The target was a Rieske (2Fe-2S) domain-containing protein: MTSQHQPDDMTKQVQVAPAGELPPGQRKLVFVDGRSIVLFNIDGALHAIDNSCPHNGASLANGRLEGSILQCPAHGLRFDLAKSCEPGSASLCLRRFQLREEEGSLMLLVESSTAP

The starting binder was a nanobody (VHH): EVQLVESGGGLVQPGRSLTLSCAASGFTVSSYVTGWYRQAPGKQRELVALIGSGSTFYADSVKGRFTISRDNAKNSIYLQMNSLRPEDTALYYCAKSRSPGTVDLGDNNLYWGQGTQVTVSS

Modelled complex:
């Protein structure tokens, strides 16, 4: 079951770095369309999340990371980046974004807020 | 060529306010991530605030006390510093990202000004 997922008019691709320029332990902050998105590399797995903590809007970019567990610096809430957040769950969920490697570049997929 | 010229530093008492200014040339401030870093004696340079693409970022130690802004007509960036504390004493640098929308949080690969000294003491 393979389908080619192409960006549509509602999805914007943003080049954020050359491939390999986010090694494990490093973080990048991306400013796009009025939001900030933080990128992590955890043991070779790349994650992109909204920088705003869902509890109170605090920045997650400086949060402590232990394995795949990110701790919000404001109130200590812990989020497991390796787990999906289920819709309808009572738990607070991180807003996540897709990363895609294309032709030696990392691309961030961001939904457009003003698509006509 | 990129130039960043900071001003507005000085000696102030704790609890007072200062506004730092950064005049930019060689690029349009609204097209890049720009902001402020600081370096206290004997410490590493640390991020204070960033502004880019309709969003801001603040270090936890200054959030609620400092405000970054920019004036696109003057091609300038500002840092309003309220409720100053002795631990805010540092050389403050204006900075510009190399990429329009992305900043490495653990990397000092930025364009820098010469800095303006802020000293907070009674």

The site centred on the target strand from Arg27 to Phe31. The binder's CDR3 ran alongside it, making backbone hydrogen bonds, while CDR1 and CDR2 side chains gathered around target Phe31. Numbering is sequential along each chain and follows no antibody scheme. All structures and effects on binding described here were predicted by computer, not measured in a laboratory.

## Round 1: Leu105Phe

Binder Leu105, in CDR3, lay against target Leu29 and Ala61 and made a backbone hydrogen bond with target Arg27. With phenylalanine there, the design scored below the start. It could not be placed reliably on the target; perhaps the rigid ring fitted poorly where leucine had sat.

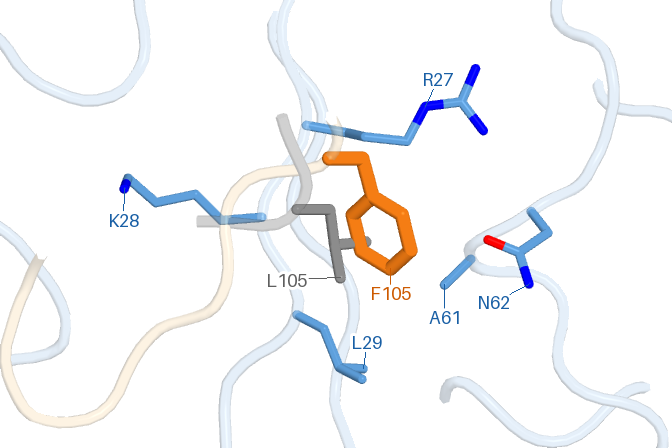
Leu105Phe is shown with the old side chain in gray, the new one in orange, and target residues including Arg27, Leu29 and Ala61 in blue. These views use one predicted model apiece and draw its polar contacts as dashes; some don't hold up in repeat predictions, and the text doesn't count them.

## Round 2: Asp104Tyr

Tyrosine replaced CDR3 Asp104, which rested against target Lys28 and formed a salt bridge with it. The variant was expected to be a weaker binder than the start. Its placement was uncertain, but losing the negative charge beside the lysine was a plausible cause.

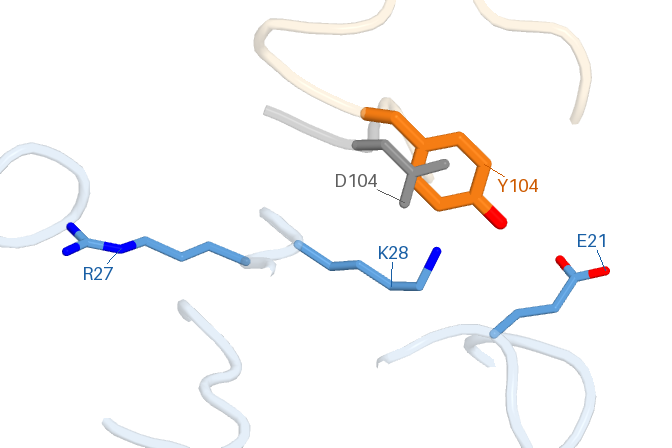
Asp104Tyr is laid onto the earlier design's pose, beside target Glu21, Arg27 and Lys28.

## Round 3: Phe57Asp

In CDR2, aspartate replaced Phe57, whose ring touched target Leu29, Phe31, Ser59 and Ala61. This design scored above the start and became the running best. Asp57 still met target Leu29 and Phe31 and added hydrogen bonds to target Asn51 and Ser59, suggesting that this partly polar patch suited a carboxylate. Elsewhere, binder Asp60 gained contact with target Ala74, and binder Leu105 with target Lys28.

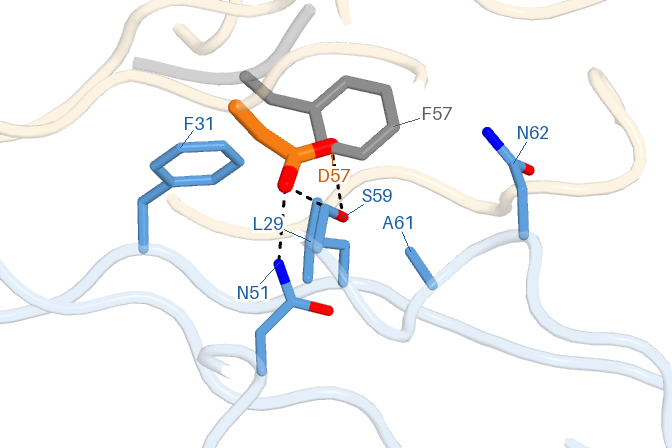
Phe57Asp appears among target Leu29, Phe31, Asn51 and Ser59.

## Round 4: Gly52Leu

CDR2 Gly52 only grazed target Phe31. Swapping it for leucine gave a design expected to be a far weaker binder than the running best. No dependable complex emerged, possibly because there was too little room for a large side chain.

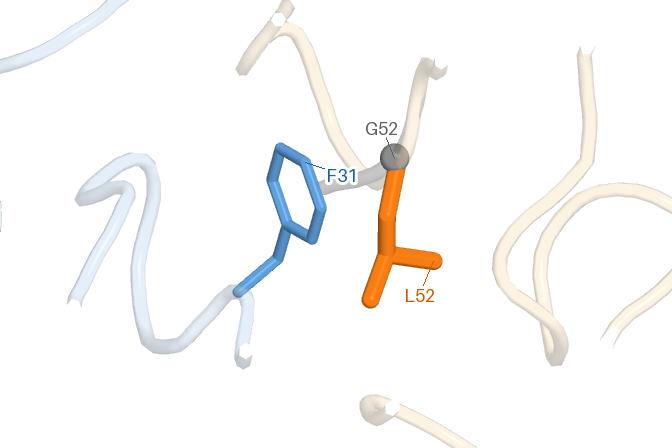
Gly52Leu is shown beside target Phe31.

## Round 5: Val103Ile and Leu105Ile

Two CDR3 residues became isoleucine. Val103 had touched target Leu29 and bonded to its backbone, while Leu105 had contacted target Arg27, Lys28, Leu29 and Ala61. The pair scored above the running best, and both swaps were carried forward.

Both positions kept their backbone hydrogen bonds. However, Ile103 no longer pressed against target Leu29, Ile105 lost target Ala61, and binder Ser55 lost target Phe31 and Arg35. These contacts did not explain the gain, and this round alone could credit neither swap.

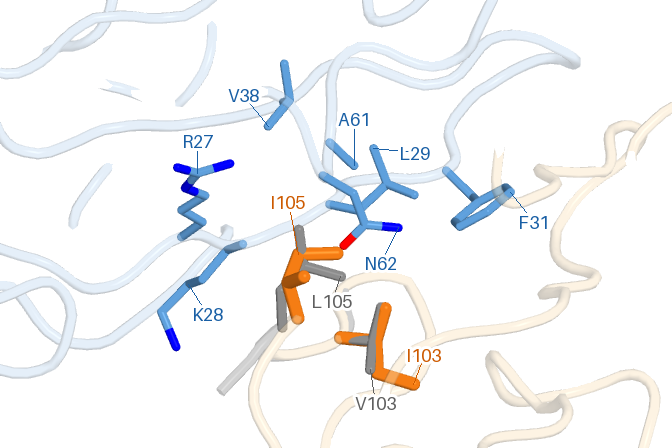
Val103Ile and Leu105Ile are shown with target Arg27, Lys28, Leu29, Phe31 and Ala61.

## Round 6: Ile103Val

Binder Ile103, hydrogen-bonded through its backbone to target Leu29, went back to valine while Ile105 stayed. The result scored below the running best, so Ile103 was retained. Val103 again leaned on target Leu29 and binder Asp104 on target Lys28, but binder Thr102 lost contact with target Val30. This isolated a benefit from isoleucine at 103, which may have helped seat the neighbouring stretch of CDR3.

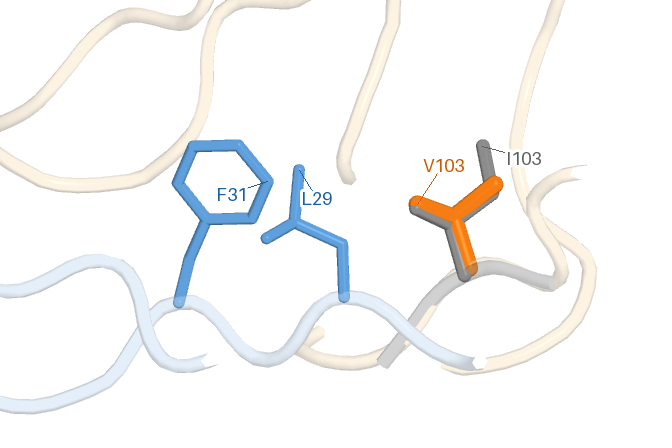
Ile103Val appears next to target Leu29 and Phe31.

## Round 7: Ile105Val

Binder Ile105, lying along target Arg27, Lys28 and Leu29, was shortened to valine. The design scored far below the running best. Val105 kept those contacts and added target Ala61, while binder Ser55 and Asp104 gained packing against target Phe31 and Lys28, respectively. Binder Thr102, though, lost target Lys28 and moved its hydrogen bond from the backbone of target Val16 to that of Leu29. The contacts at 105 did not account for the drop; a shift in the loop might have.

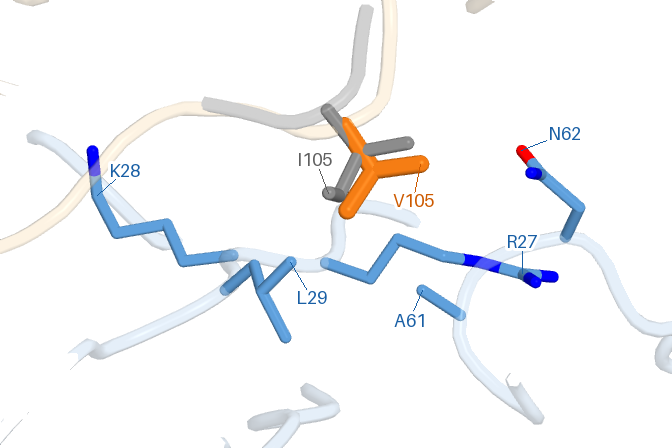
Ile105Val is shown with target Arg27, Lys28, Leu29 and Ala61.

## Round 8: Gly52Trp

Tryptophan took the place of binder Gly52, at the fringe of target Phe31. This variant was expected to be a much weaker binder than the running best. As with leucine, its position on the target was unresolved, consistent with crowding.

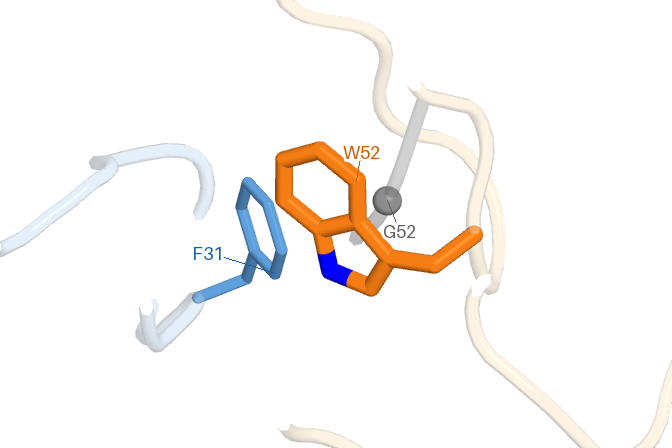
Gly52Trp appears beside target Phe31.

## Round 9: Gly101Ile

CDR3 Gly101, which met the target through a backbone hydrogen bond with Phe31, became isoleucine. Expected to be a stronger binder, the design took over as the running best. Ile101 preserved the bond and laid its side chain against target Val30, probably covering hydrophobic surface that glycine could not reach.

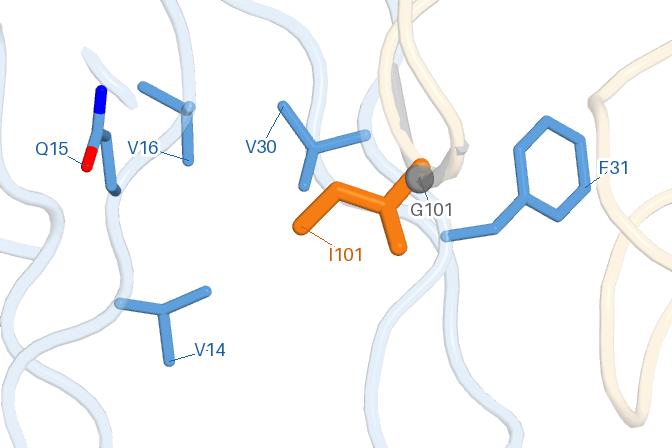
Gly101Ile is shown with target Val14, Gln15, Val16, Val30 and Phe31.

## Round 10: Ile103Leu and Ile105Glu

Leucine replaced binder Ile103, the backbone partner of target Leu29, and glutamate replaced binder Ile105, then touching target Arg27, Lys28, Leu29 and Ala61. Together they scored far below the running best, with no reliable binding arrangement. A charge against target Leu29 and Ala61 may have been costly, though the effects of the two swaps could not be separated.

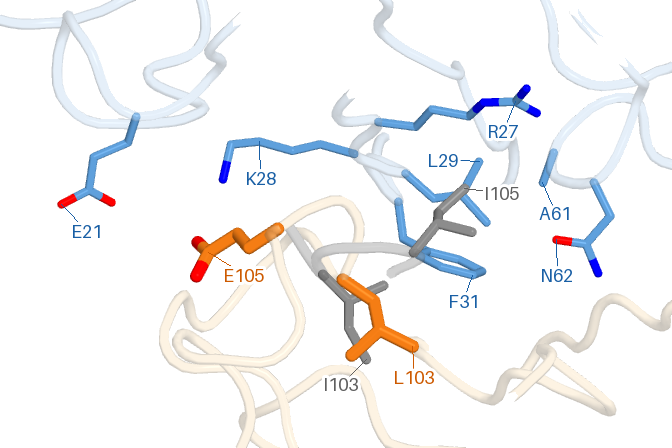
Ile103Leu and Ile105Glu are laid onto the earlier design's pose, near target Arg27, Lys28, Leu29 and Ala61.

## Round 11: Ser53Phe and Asp104Trp

Aromatic residues replaced CDR2 Ser53, which brushed target Phe31 and Gly34, and CDR3 Asp104, the salt-bridge partner of target Lys28. The variant was expected to be a far weaker binder than the running best and could not be positioned with confidence. Losing the charge pair probably contributed, as in round 2, but either ring could also have clashed.

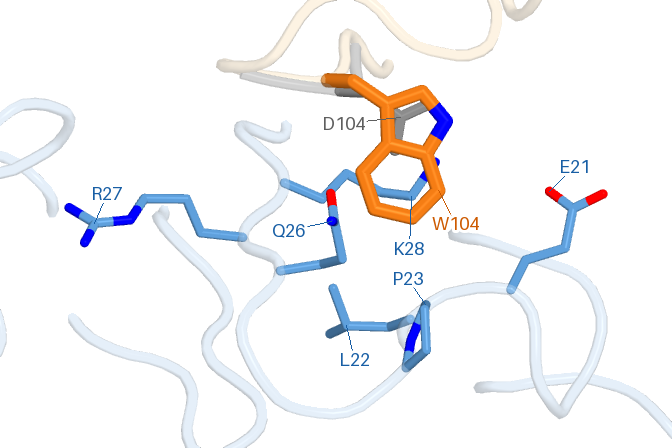
Asp104Trp is shown near target Glu21, Gln26, Arg27 and Lys28.

## Round 12: Gly52Ala

Alanine added a methyl group to binder Gly52, which scarcely reached target Phe31. The design scored about level with the running best and was not kept. Ala52 settled against target Phe31, and binder Ser55 gained a hydrogen bond to the backbone of target Gly34. There seemed to be room for a methyl group, though not for leucine or tryptophan.

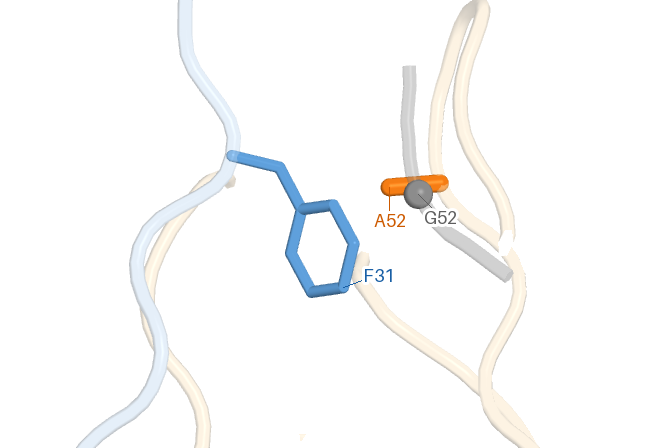
Gly52Ala is shown next to target Phe31.

## Round 13: Arg98Lys

CDR3 Arg98, in marginal contact with target Glu21, was swapped for lysine. Expected binding was essentially unchanged, and the running best stood. Lys98 had no consistent target partner, suggesting that the arginine's faint contact had mattered little.

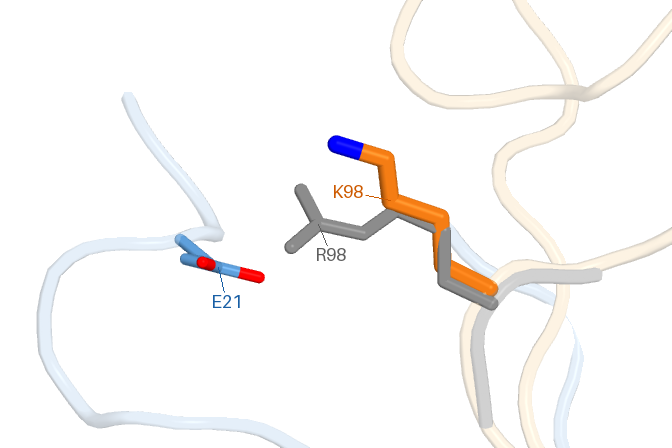
Arg98Lys appears with target Glu21.

## Round 14: Ile105Leu and Asn108Asp

Binder Ile105, against target Arg27, Lys28, Leu29 and Ala61, returned to leucine, while CDR3 Asn108, which skimmed target Gln26, became aspartate. The pair scored on a par with the running best, and neither swap was adopted. Leu105 made the same contacts as isoleucine, and Asp108 made no lasting ones. Leucine therefore looked acceptable at 105, unless the two swaps offset each other.

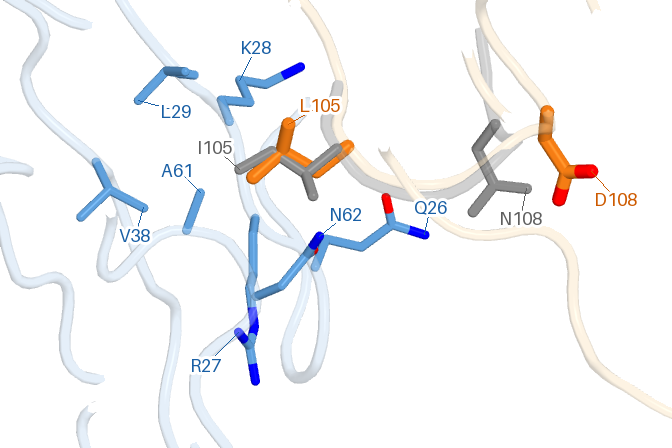
Ile105Leu and Asn108Asp are shown with target Gln26, Arg27, Lys28, Leu29 and Ala61.

## Round 15: Ser53Gln

Glutamine replaced binder Ser53, which lightly touched target Phe31 and Gly34. The variant scored about the same as the running best, which stayed in place. Gln53 remained just as peripheral, which probably explained the tolerance, although binder Asp57 picked up contact with target Phe31.

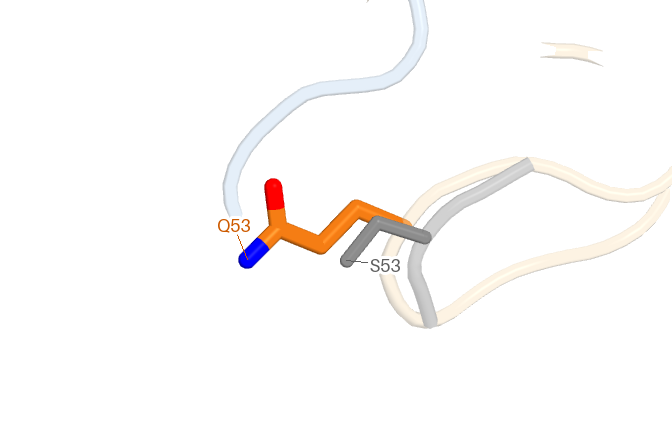
Ser53Gln is shown with no target residue close enough to be drawn.

## Round 16: Ser53His and Ser55Trp

In CDR2, histidine replaced Ser53, at the edge of target Phe31 and Gly34, and tryptophan replaced Ser55, which sat against target Gly34. Expected to be a weaker binder than the running best, the design was set aside.

His53 held no stable contact, while Trp55 covered target Phe31 and Gly34. Binder Arg98 formed a salt bridge with target Glu21 but also approached the positive target Lys28, and binder Ile101 lost target Val30. That repulsion and lost packing may have outweighed the gains, with neither swap isolated as the cause.

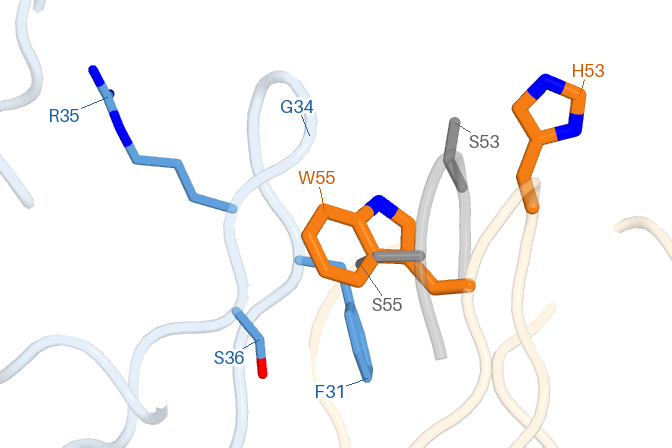
Ser53His and Ser55Trp appear with target Phe31, Gly34, Arg35 and Ser36.

## The overall best and what the target favored

The overall best was the design from round 9: EVQLVESGGGLVQPGRSLTLSCAASGFTVSSYVTGWYRQAPGKQRELVALIGSGSTDYADSVKGRFTISRDNAKNSIYLQMNSLRPEDTALYYCAKSRSPITIDIGDNNLYWGQGTQVTVSS

It carried Phe57Asp, Gly101Ile, Val103Ile and Leu105Ile and scored far above the start. Its interface was predicted with moderate confidence.

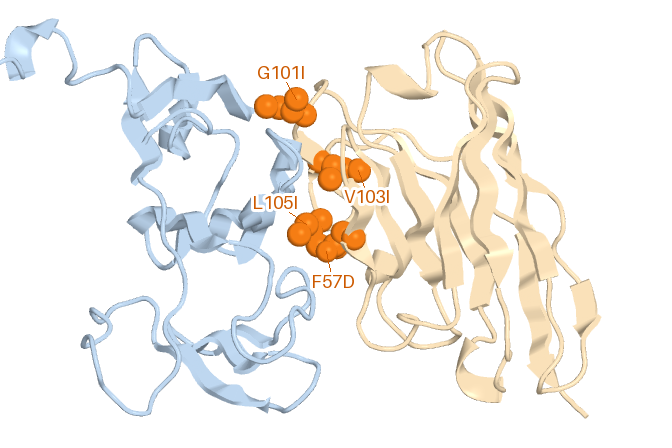
The whole final complex is shown with the target in pale blue, the binder in pale orange, and side chains that differ from the start as orange spheres.

The predictions favored a CDR3 whose backbone at 101, 103 and 105 paired with target Phe31, Leu29 and Arg27. Along that stretch they preferred isoleucine at 101 against target Val30, isoleucine over valine at 103, aspartate at 104 opposite target Lys28, and isoleucine or probably leucine at 105. Binder Thr102, never varied, added a hydrogen bond to the backbone of target Val16.

In CDR2, they favored aspartate at 57, bonding to target Asn51 and Ser59, and glycine or alanine at 52. Unvaried positions completed the interface: binder Val33 and Leu50 lay against target Phe31, while framework Leu47, Asp60 and Lys63 reached the target's loops. Glutamine at 53 and lysine at 98 made little difference.

The predictions argued against bulk at binder position 52, valine or phenylalanine at 105, and an aromatic residue at 104. Leucine at 103, glutamate at 105 and rings at 53 or 55 were also disfavored, though only as parts of paired swaps.